# Nanobody designs against a RelE/ParE family toxin from Shewanella algae

The target, a type II toxin-antitoxin system RelE/ParE family toxin: MNMNYSVVWEDDGVSDRLQHIEHLFENAGEAVAVKANNKVSSATDLLSASPYMGVGWSGKGRRLNIPALKISLFYSVDDEMKEVRISRMLHNSIRL

The starting nanobody, numbered sequentially along its chain: EVQLVESGGGLVQAGGSLRLSCVASGITSDSWFAAWYRQPPGNERDWVATISGGRERYADSVKGRFTVSRDNAKNTLYLQMNSLEPEDTATYYCWDFFRTIWGQGTLVTVSS

Folding the sequences together gives this model.
Amino acid sequence: MNMNYSVVWEDDGVSDRLQHIEHLFENAGEAVAVKANNKVSSATDLLSASPYMGVGWSGKGRRLNIPALKISLFYSVDDEMKEVRISRMLHNSIRL
Amino acid sequence: EVQLVESGGGLVQAGGSLRLSCVASGITSDSWFAAWYRQPPGNERDWVATISGGRERYADSVKGRFTVSRDNAKNTLYLQMNSLEPEDTATYYCWDFFRTIWGQGTLVTVSS
């Protein structure tokens, strides 16, 4: 039985996520920021259980959309280490 | 492994002061985002204070009485609580938004 993969946030992804939460705290308040952060955590929990649920993106990279936030997670899967590595978290209008 | 450890709680008379600390261990980045929450007996956890980018934010119930601060060199978040009231009685928690982890909590009891 396959175990859940670890979720690892790379430095750029850490910065993206912190910027998103800080923006929400400043402009929409604590309740909105917490709710959005919980949706990001729920999305990474899904990736932990199903690493390939996102779509293919540029080479070996993958993308998972979080529609409620209009944000995508960009990640790669390391099957040897059992890791989902989040490289970016960007608003959907910024890419493509 | 990242851990958050709160300390500084205790019993204090109304009008008194306490300073809480939250030490984060296992963080290898300067980028962490933590807040103080509290859980009064029999109630849900409520947000108390956050510091981010040098800007402090407070719940209305604690403005003017509590001050949040952070020492990045020590990976420590502080909460200075002044003019304490019995309604401030709660277990105080540190929360790391990024890693979605809580500390174990530190109990503050304010007696009248």

All structures and binding changes described here were computed predictions, not laboratory measurements.

## Step 1: Ser52→Thr and Phe97→Trp

Ser52→Thr and Phe97→Trp on the binder raised predicted binding over the starting design. In CDR2, threonine kept the serine's hydrogen bond to target Glu22. In CDR3, tryptophan retained the phenylalanine's contacts with target Ile21, Phe25, Val34 and Asn37, including a backbone hydrogen bond to Asn37, and also reached Ala33.

Elsewhere, binder Phe33 lost touch with target Phe25, and binder Arg57 lost its hydrogen bond to the Glu26 backbone. The larger ring may have covered this mostly nonpolar patch better, though neither swap was tested alone. Both were kept.

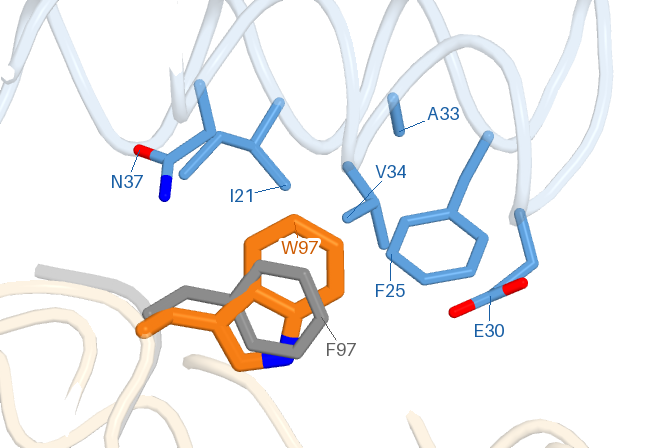
Phe97→Trp beside target Ile21, Phe25, Ala33, Val34 and Asn37, with the old side chain gray, the new one orange and target residues blue. In every panel, a dashed line is a polar contact in that particular model; the text counts only contacts that most of the models share.

## Step 2: Trp97→Tyr and Phe98→Ile

The Trp97→Tyr, Phe98→Ile variant was predicted to bind far less strongly than the best design so far. Phe98, Trp97's neighbor in CDR3, had rested against target Trp9, Val14 and Arg17. Shrinking both side chains probably removed too much packing surface, but the model could not place the variant reliably enough to tell. The pair was dropped.

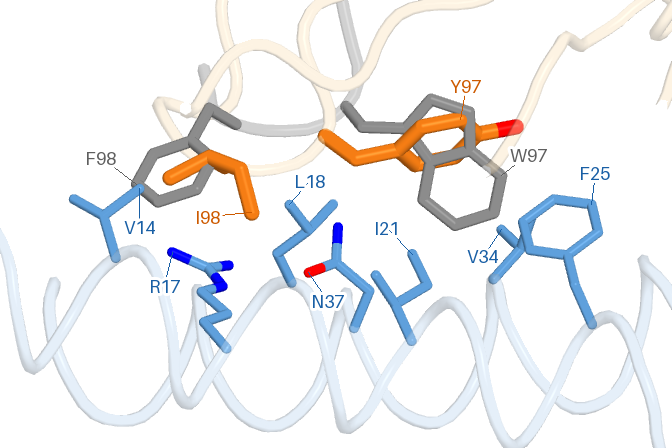
Trp97→Tyr and Phe98→Ile with target Val14, Arg17, Ile21, Phe25, Val34 and Asn37.

## Step 3: Ser31→Pro

The predicted affinity with Ser31→Pro roughly equaled that of the best design so far. The CDR1 serine had only grazed target Val14, whereas proline lay against Leu18. A nonpolar ring suits a leucine neighbor, but this contact brought no clear benefit, and serine stayed.

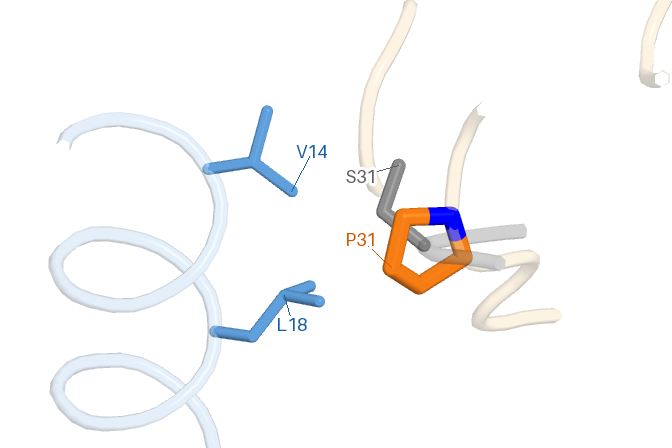
Ser31→Pro near target Val14 and Leu18.

## Step 4: Arg55→His and Trp97→Val

With Arg55→His and Trp97→Val, the complex was expected to form much less readily. Arg55 in CDR2 had made salt bridges to target Glu22 and Glu26, which a shorter, mostly neutral histidine would struggle to replace. Valine likewise offers little of tryptophan's surface. Either loss could have mattered, and no dependable pose emerged to separate them. Neither swap was kept.

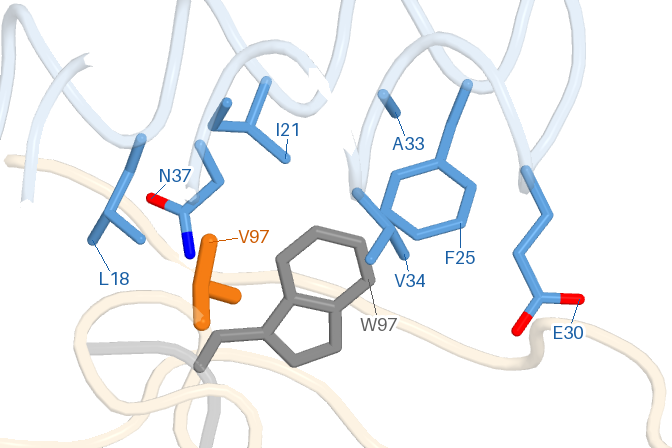
Trp97→Val with target Ile21, Phe25, Ala33, Val34 and Asn37.

## Step 5: Phe33→Trp and Gly53→Thr

Under Phe33→Trp and Gly53→Thr, modelled binding was essentially unaffected. At CDR1 position 33, tryptophan met the same target residues as phenylalanine, Leu18 and Ile21, so its extra bulk found no new partner. In CDR2, Gly53 had skimmed target Leu18 and Glu22, and threonine made no lasting contact. The design stayed as it was.

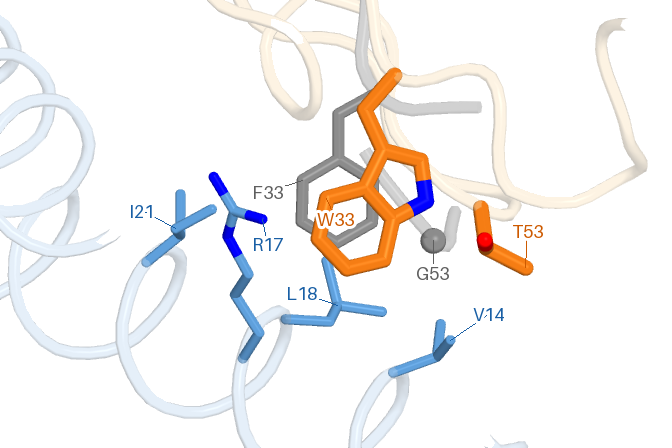
Phe33→Trp and Gly53→Thr near target Val14, Arg17, Leu18 and Ile21.

## Step 6: Ser31→Asn and Thr100→Ala

Ser31→Asn and Thr100→Ala sent predicted binding sharply down. Both original residues were peripheral, with Ser31 just reaching target Val14 and Thr100 in CDR3 brushing Asn37, Asn38 and Ser41. Such light contacts do not explain so large a fall, and the variant's placement was too uncertain to interpret. Both swaps were discarded.

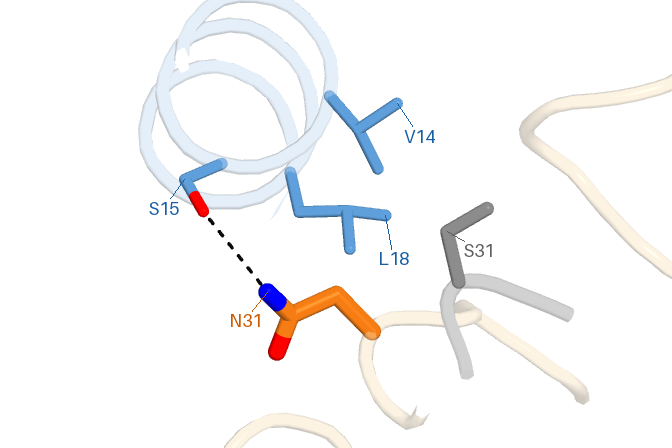
Ser31→Asn near target Val14, Ser15 and Leu18.

## Step 7: Arg57→Tyr

The Arg57→Tyr variant was predicted to bind more strongly than the best design so far. The CDR2 arginine had lain against target Phe25 and formed a salt bridge with Glu26. Tyrosine gave up the charge but made close contact with both residues and hydrogen-bonded to Glu26. A ring bearing a hydrogen-bond donor plausibly suited these adjacent aromatic and acidic residues, particularly with Arg55 still supplying positive charge nearby. Tyr57 was carried forward.

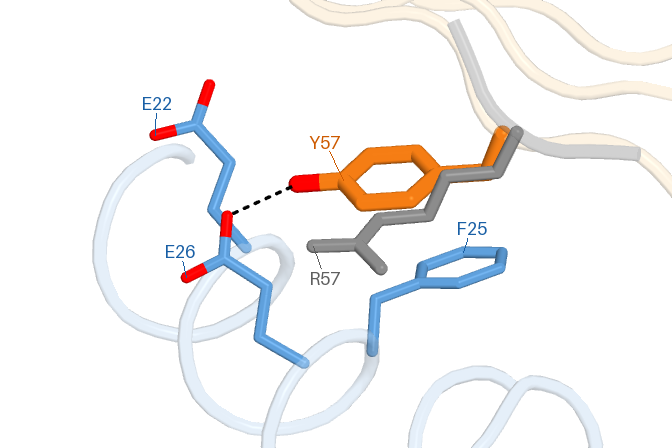
Arg57→Tyr beside target Glu22, Phe25 and Glu26.

## Step 8: Thr52→Glu and Phe98→Ala

The computed affinity with Thr52→Glu and Phe98→Ala trailed far behind that of the best design so far. Thr52 had touched target Leu18 and hydrogen-bonded to Glu22, so glutamate probably brought like charges together. Alanine removed the ring that had met target Trp9, Val14 and Arg17. The model settled on no trustworthy arrangement, and the pair was rejected.

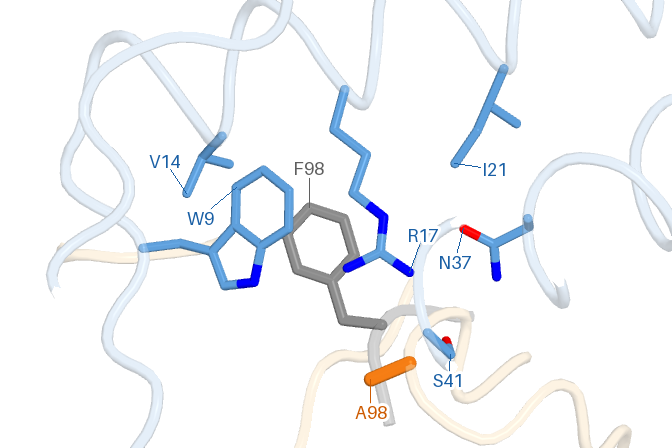
Phe98→Ala with target Trp9, Val14, Arg17 and Ile21.

## Step 9: Thr52→Asp and Phe98→Asn

Given Thr52→Asp and Phe98→Asn, the complex was expected to form far less readily. Again an acid replaced the hydrogen-bond partner of target Glu22, while a small polar amide replaced the ring beside Trp9 and Val14. Repulsion and lost nonpolar contact were both plausible causes, but without a reliable pose neither could be confirmed. Thr52 and Phe98 remained.

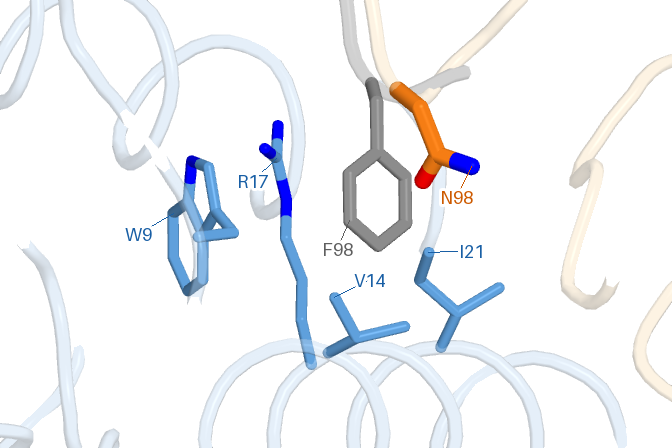
Phe98→Asn, with the variant laid onto the earlier design's pose, near target Trp9, Val14, Arg17 and Ile21.

## Step 10: Phe98→Arg

Under Phe98→Arg, predicted binding was worse. Arginine lost the phenylalanine's contacts with target Trp9, Val14 and Arg17, and made only a glancing one with Ser41. This swap isolated position 98 and suggested that length could not substitute for a nonpolar ring, especially with the positive charge of target Arg17 close by. It was not kept.

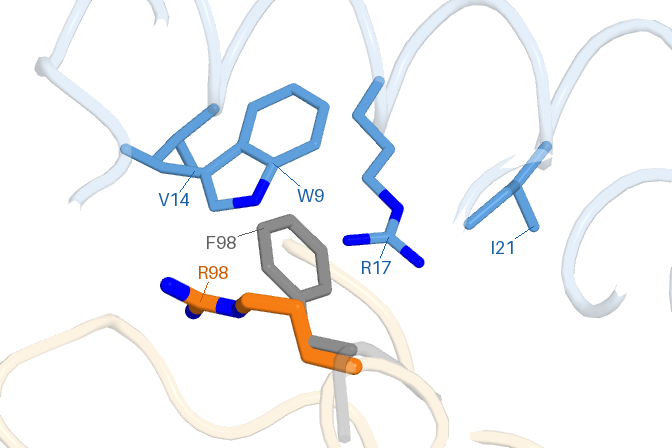
Phe98→Arg with target Trp9, Val14, Arg17 and Ile21.

## Step 11: Trp97→Val

Trp97→Val on its own lowered predicted binding relative to the best design so far. Valine still touched target Asn37 and kept the backbone hydrogen bond, which does not require a particular side chain. It no longer reached Ile21, Phe25, Ala33 or Val34, so the tryptophan's value probably lay in its broad nonpolar surface. Trp97 stayed.

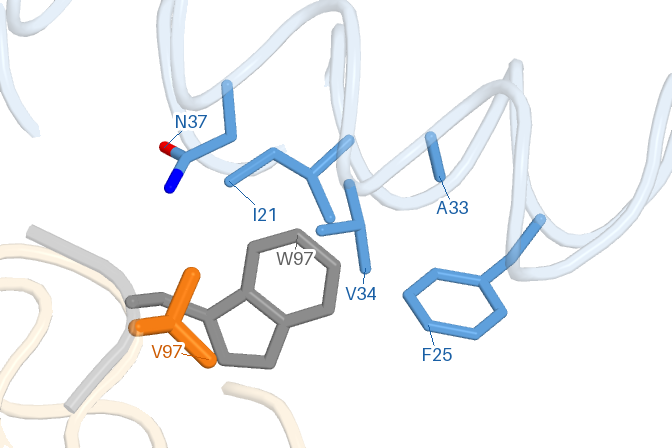
Trp97→Val beside target Ile21, Phe25, Ala33, Val34 and Asn37.

## Step 12: Thr52→Ser and Phe98→Tyr

The Thr52→Ser, Phe98→Tyr variant was predicted to bind much less strongly. Serine preserved the hydrogen bond to target Glu22 but lost Leu18, and binder Arg55 no longer rested against Glu22. Tyrosine made only faint contact with target Trp9, giving up Val14 and Arg17.

Since the starting design had accommodated serine, the tyrosine hydroxyl was the likelier problem, although the paired swaps left that unproven. Both were dropped.

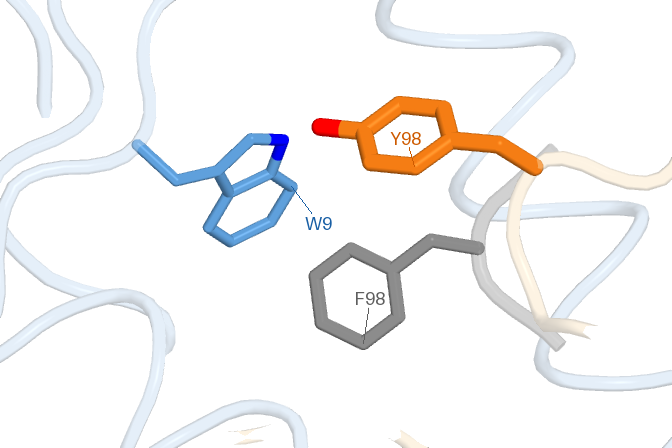
Phe98→Tyr near target Trp9, with the old binder laid onto the new pose.

## Step 13: Gly53→Arg and Trp95→Val

The predicted affinity with Gly53→Arg and Trp95→Val exceeded that of the best design so far. Where glycine had hardly met the target, arginine lay along Leu18 and hydrogen-bonded to Ser15, a natural use of its aliphatic stem and polar tip. In CDR3, Trp95 had lightly touched target Asn37 and Asn38, and valine made no steady contact.

The neighboring rings also traded partners. Binder Phe33 gained target Phe25 and Asn37, while binder Trp97 lost Ile21, Phe25 and Ala33. The gain could have come from the arginine, from repacking around the smaller valine, or from both. The two swaps went forward together.

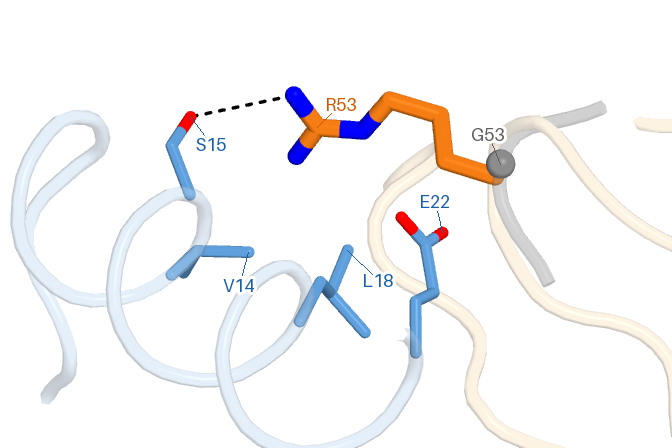
Gly53→Arg beside target Val14, Ser15, Leu18 and Glu22.

## Step 14: Ser31→Asp and Tyr57→Trp

With Ser31→Asp and Tyr57→Trp, the complex was expected to form about as readily as before. Aspartate, like serine, merely brushed target Val14. Tryptophan kept the Phe25 contact and the hydrogen bond to Glu26, while its packing moved from Glu26 to Glu22. Binder Arg53 lost its bond to target Ser15. A second aromatic donor thus seemed acceptable at 57, but the pair offered no advantage and was set aside.

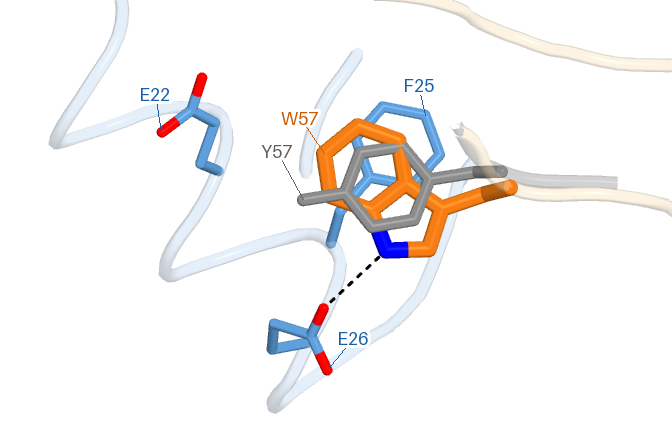
Tyr57→Trp beside target Glu22, Phe25 and Glu26.

## Step 15: Phe33→Asp and Arg53→Lys

Under Phe33→Asp and Arg53→Lys, modelled binding was far worse. Aspartate gave up the ring's contacts with target Ile21, Phe25 and Asn37 and only skimmed Leu18. Lysine held neither of the arginine's partners, Ser15 and Leu18.

The binder also shifted, losing the Tyr37 hydrogen bond to target Glu30, the Thr50 contact with Phe25 and the Tyr57 bond to Glu26. Binder Trp47 reached Val34 and Trp97 regained Ile21, but binder Asp60 came close to the like-charged Glu30. A charge facing the nonpolar patch may have driven this rearrangement. Neither swap was kept.

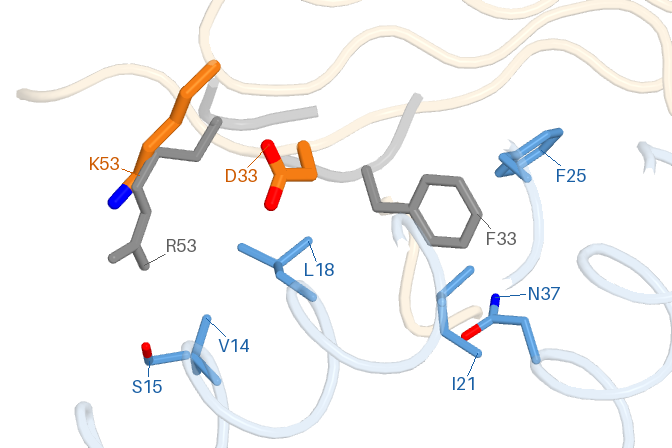
Phe33→Asp and Arg53→Lys with target Ser15, Leu18, Ile21, Phe25 and Asn37.

## Step 16: Phe33→Met and Thr50→Ser

Phe33→Met and Thr50→Ser brought predicted binding steeply down. Methionine kept target Ile21 and Phe25 but lost Asn37, and serine at CDR2 position 50 still touched Phe25. Binder Arg53 even gained a salt bridge to Glu22, and Trp97 recovered Ile21 and Phe25. The contacts therefore explained the result poorly, though losing a rigid ring and a methyl group may have loosened the fit around Phe25. The pair was rejected.

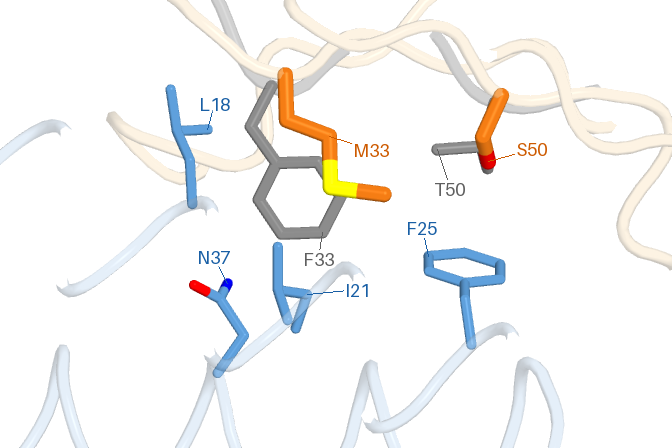
Phe33→Met and Thr50→Ser near target Leu18, Ile21, Phe25 and Asn37.

## Step 17: Trp32→Leu and Arg53→Tyr

The Trp32→Leu, Arg53→Tyr variant was predicted to bind about as strongly as the best design so far. In CDR1, leucine sat against target Leu18, which tryptophan had scarcely reached. Tyrosine lost the arginine's hydrogen bond to Ser15 and only grazed Leu18 and Glu22. A gain at one position may have offset a loss at the other. Neither was adopted.

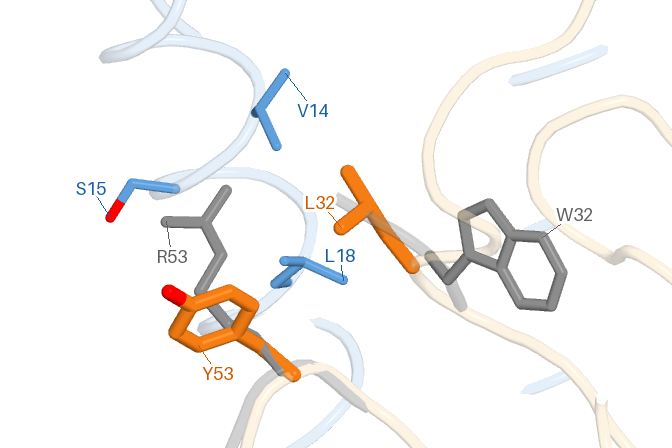
Trp32→Leu and Arg53→Tyr near target Val14, Ser15 and Leu18.

## Step 18: Trp32→Tyr and Ala34→Leu

The computed affinity with Trp32→Tyr and Ala34→Leu surpassed that of the best design so far. Tyrosine settled against target Val14 and Leu18, replacing the tryptophan's marginal contact with Leu18. Binder Phe98 meanwhile left Trp9 and Val14 and picked up Ile21.

The smaller ring may have fitted this nonpolar stretch of helix better. CDR1 position 34 had no steady target contact as either alanine or leucine, but an indirect contribution could not be excluded. Both swaps were kept.

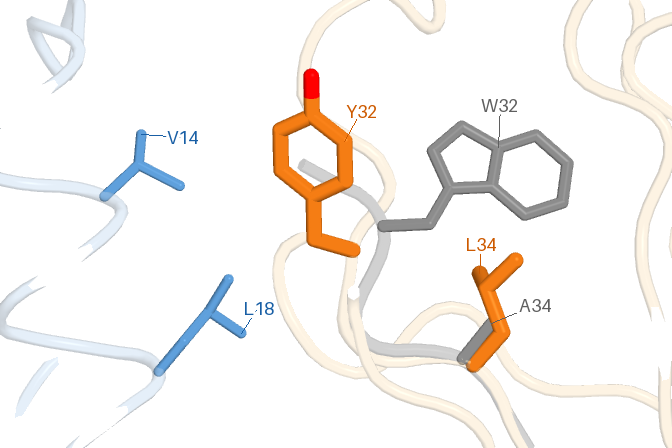
Trp32→Tyr and Ala34→Leu near target Val14 and Leu18.

## Step 19: Glu56→Thr and Thr100→Asn

With Glu56→Thr and Thr100→Asn, the complex was expected to form about as readily. Position 56 in CDR2 stayed clear of the target with either residue, and asparagine at 100 lost only a faint contact with target Ser41. Little changed at the interface, and the swaps were left out.

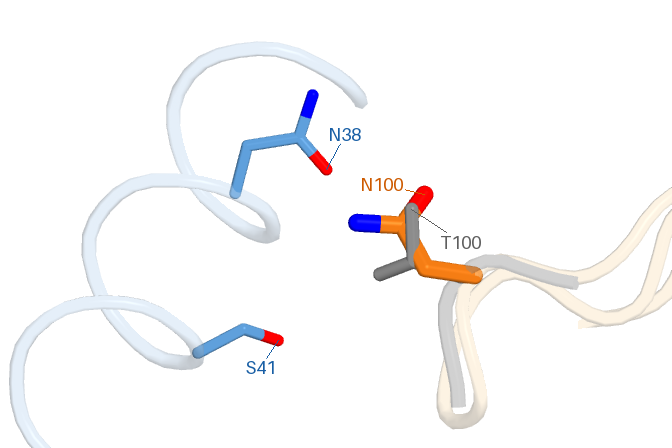
Thr100→Asn near target Asn38 and Ser41.

## The final design and what the target favors

The best design overall came from step 18 and carried Trp32→Tyr, Ala34→Leu, Ser52→Thr, Gly53→Arg, Arg57→Tyr, Trp95→Val and Phe97→Trp. It was predicted to bind far better than the starting nanobody, with a confidently modelled interface.

Its sequence: EVQLVESGGGLVQAGGSLRLSCVASGITSDSYFLAWYRQPPGNERDWVATITRGREYYADSVKGRFTVSRDNAKNTLYLQMNSLEPEDTATYYCVDWFRTIWGQGTLVTVSS

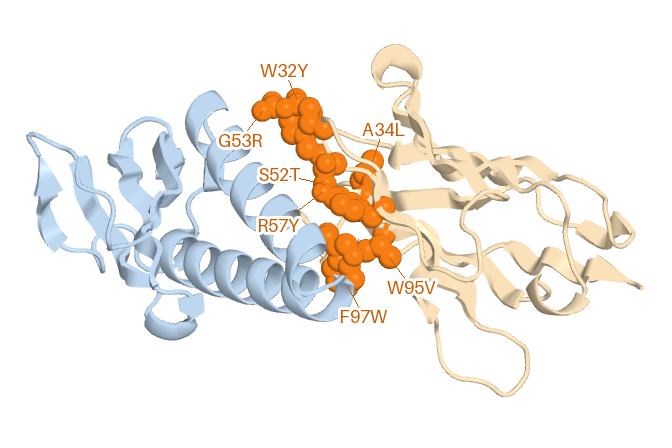
The whole final complex, with the target pale blue, the binder pale orange and side chains that differ from the start as orange spheres.

The predictions favored aromatic side chains across the target's helical face. Binder Tyr32 covered Val14 and Leu18, Phe33 met Ile21, Phe25 and Asn37, and Phe98 lay against Arg17, Leu18 and Ile21. Trp97 contacted Val34 and made a backbone hydrogen bond to Asn37, while Thr50 and framework Trp47 surrounded Phe25. Single swaps supported tryptophan over valine at 97 and phenylalanine over arginine at 98.

Along the target's polar and acidic residues, the models favored hydrogen-bond donors and positive charge. Binder Thr52 bonded to Glu22, Arg53 to Ser15 and framework Tyr37 to Glu30, and Arg55 formed a salt bridge with Glu26. At 57, an aromatic donor serving both Phe25 and Glu26 did better than arginine.

The predictions argued against acids at binder positions 33 and 52, against shrinking Phe33 and Thr50 together, and against replacing Phe98 even with tyrosine, although these warnings came from paired swaps. Peripheral positions 31, 56 and 100 offered no predicted gain, and the poor result with Asn31 and Ala100 showed that even lightly engaged positions could not be assumed free to change.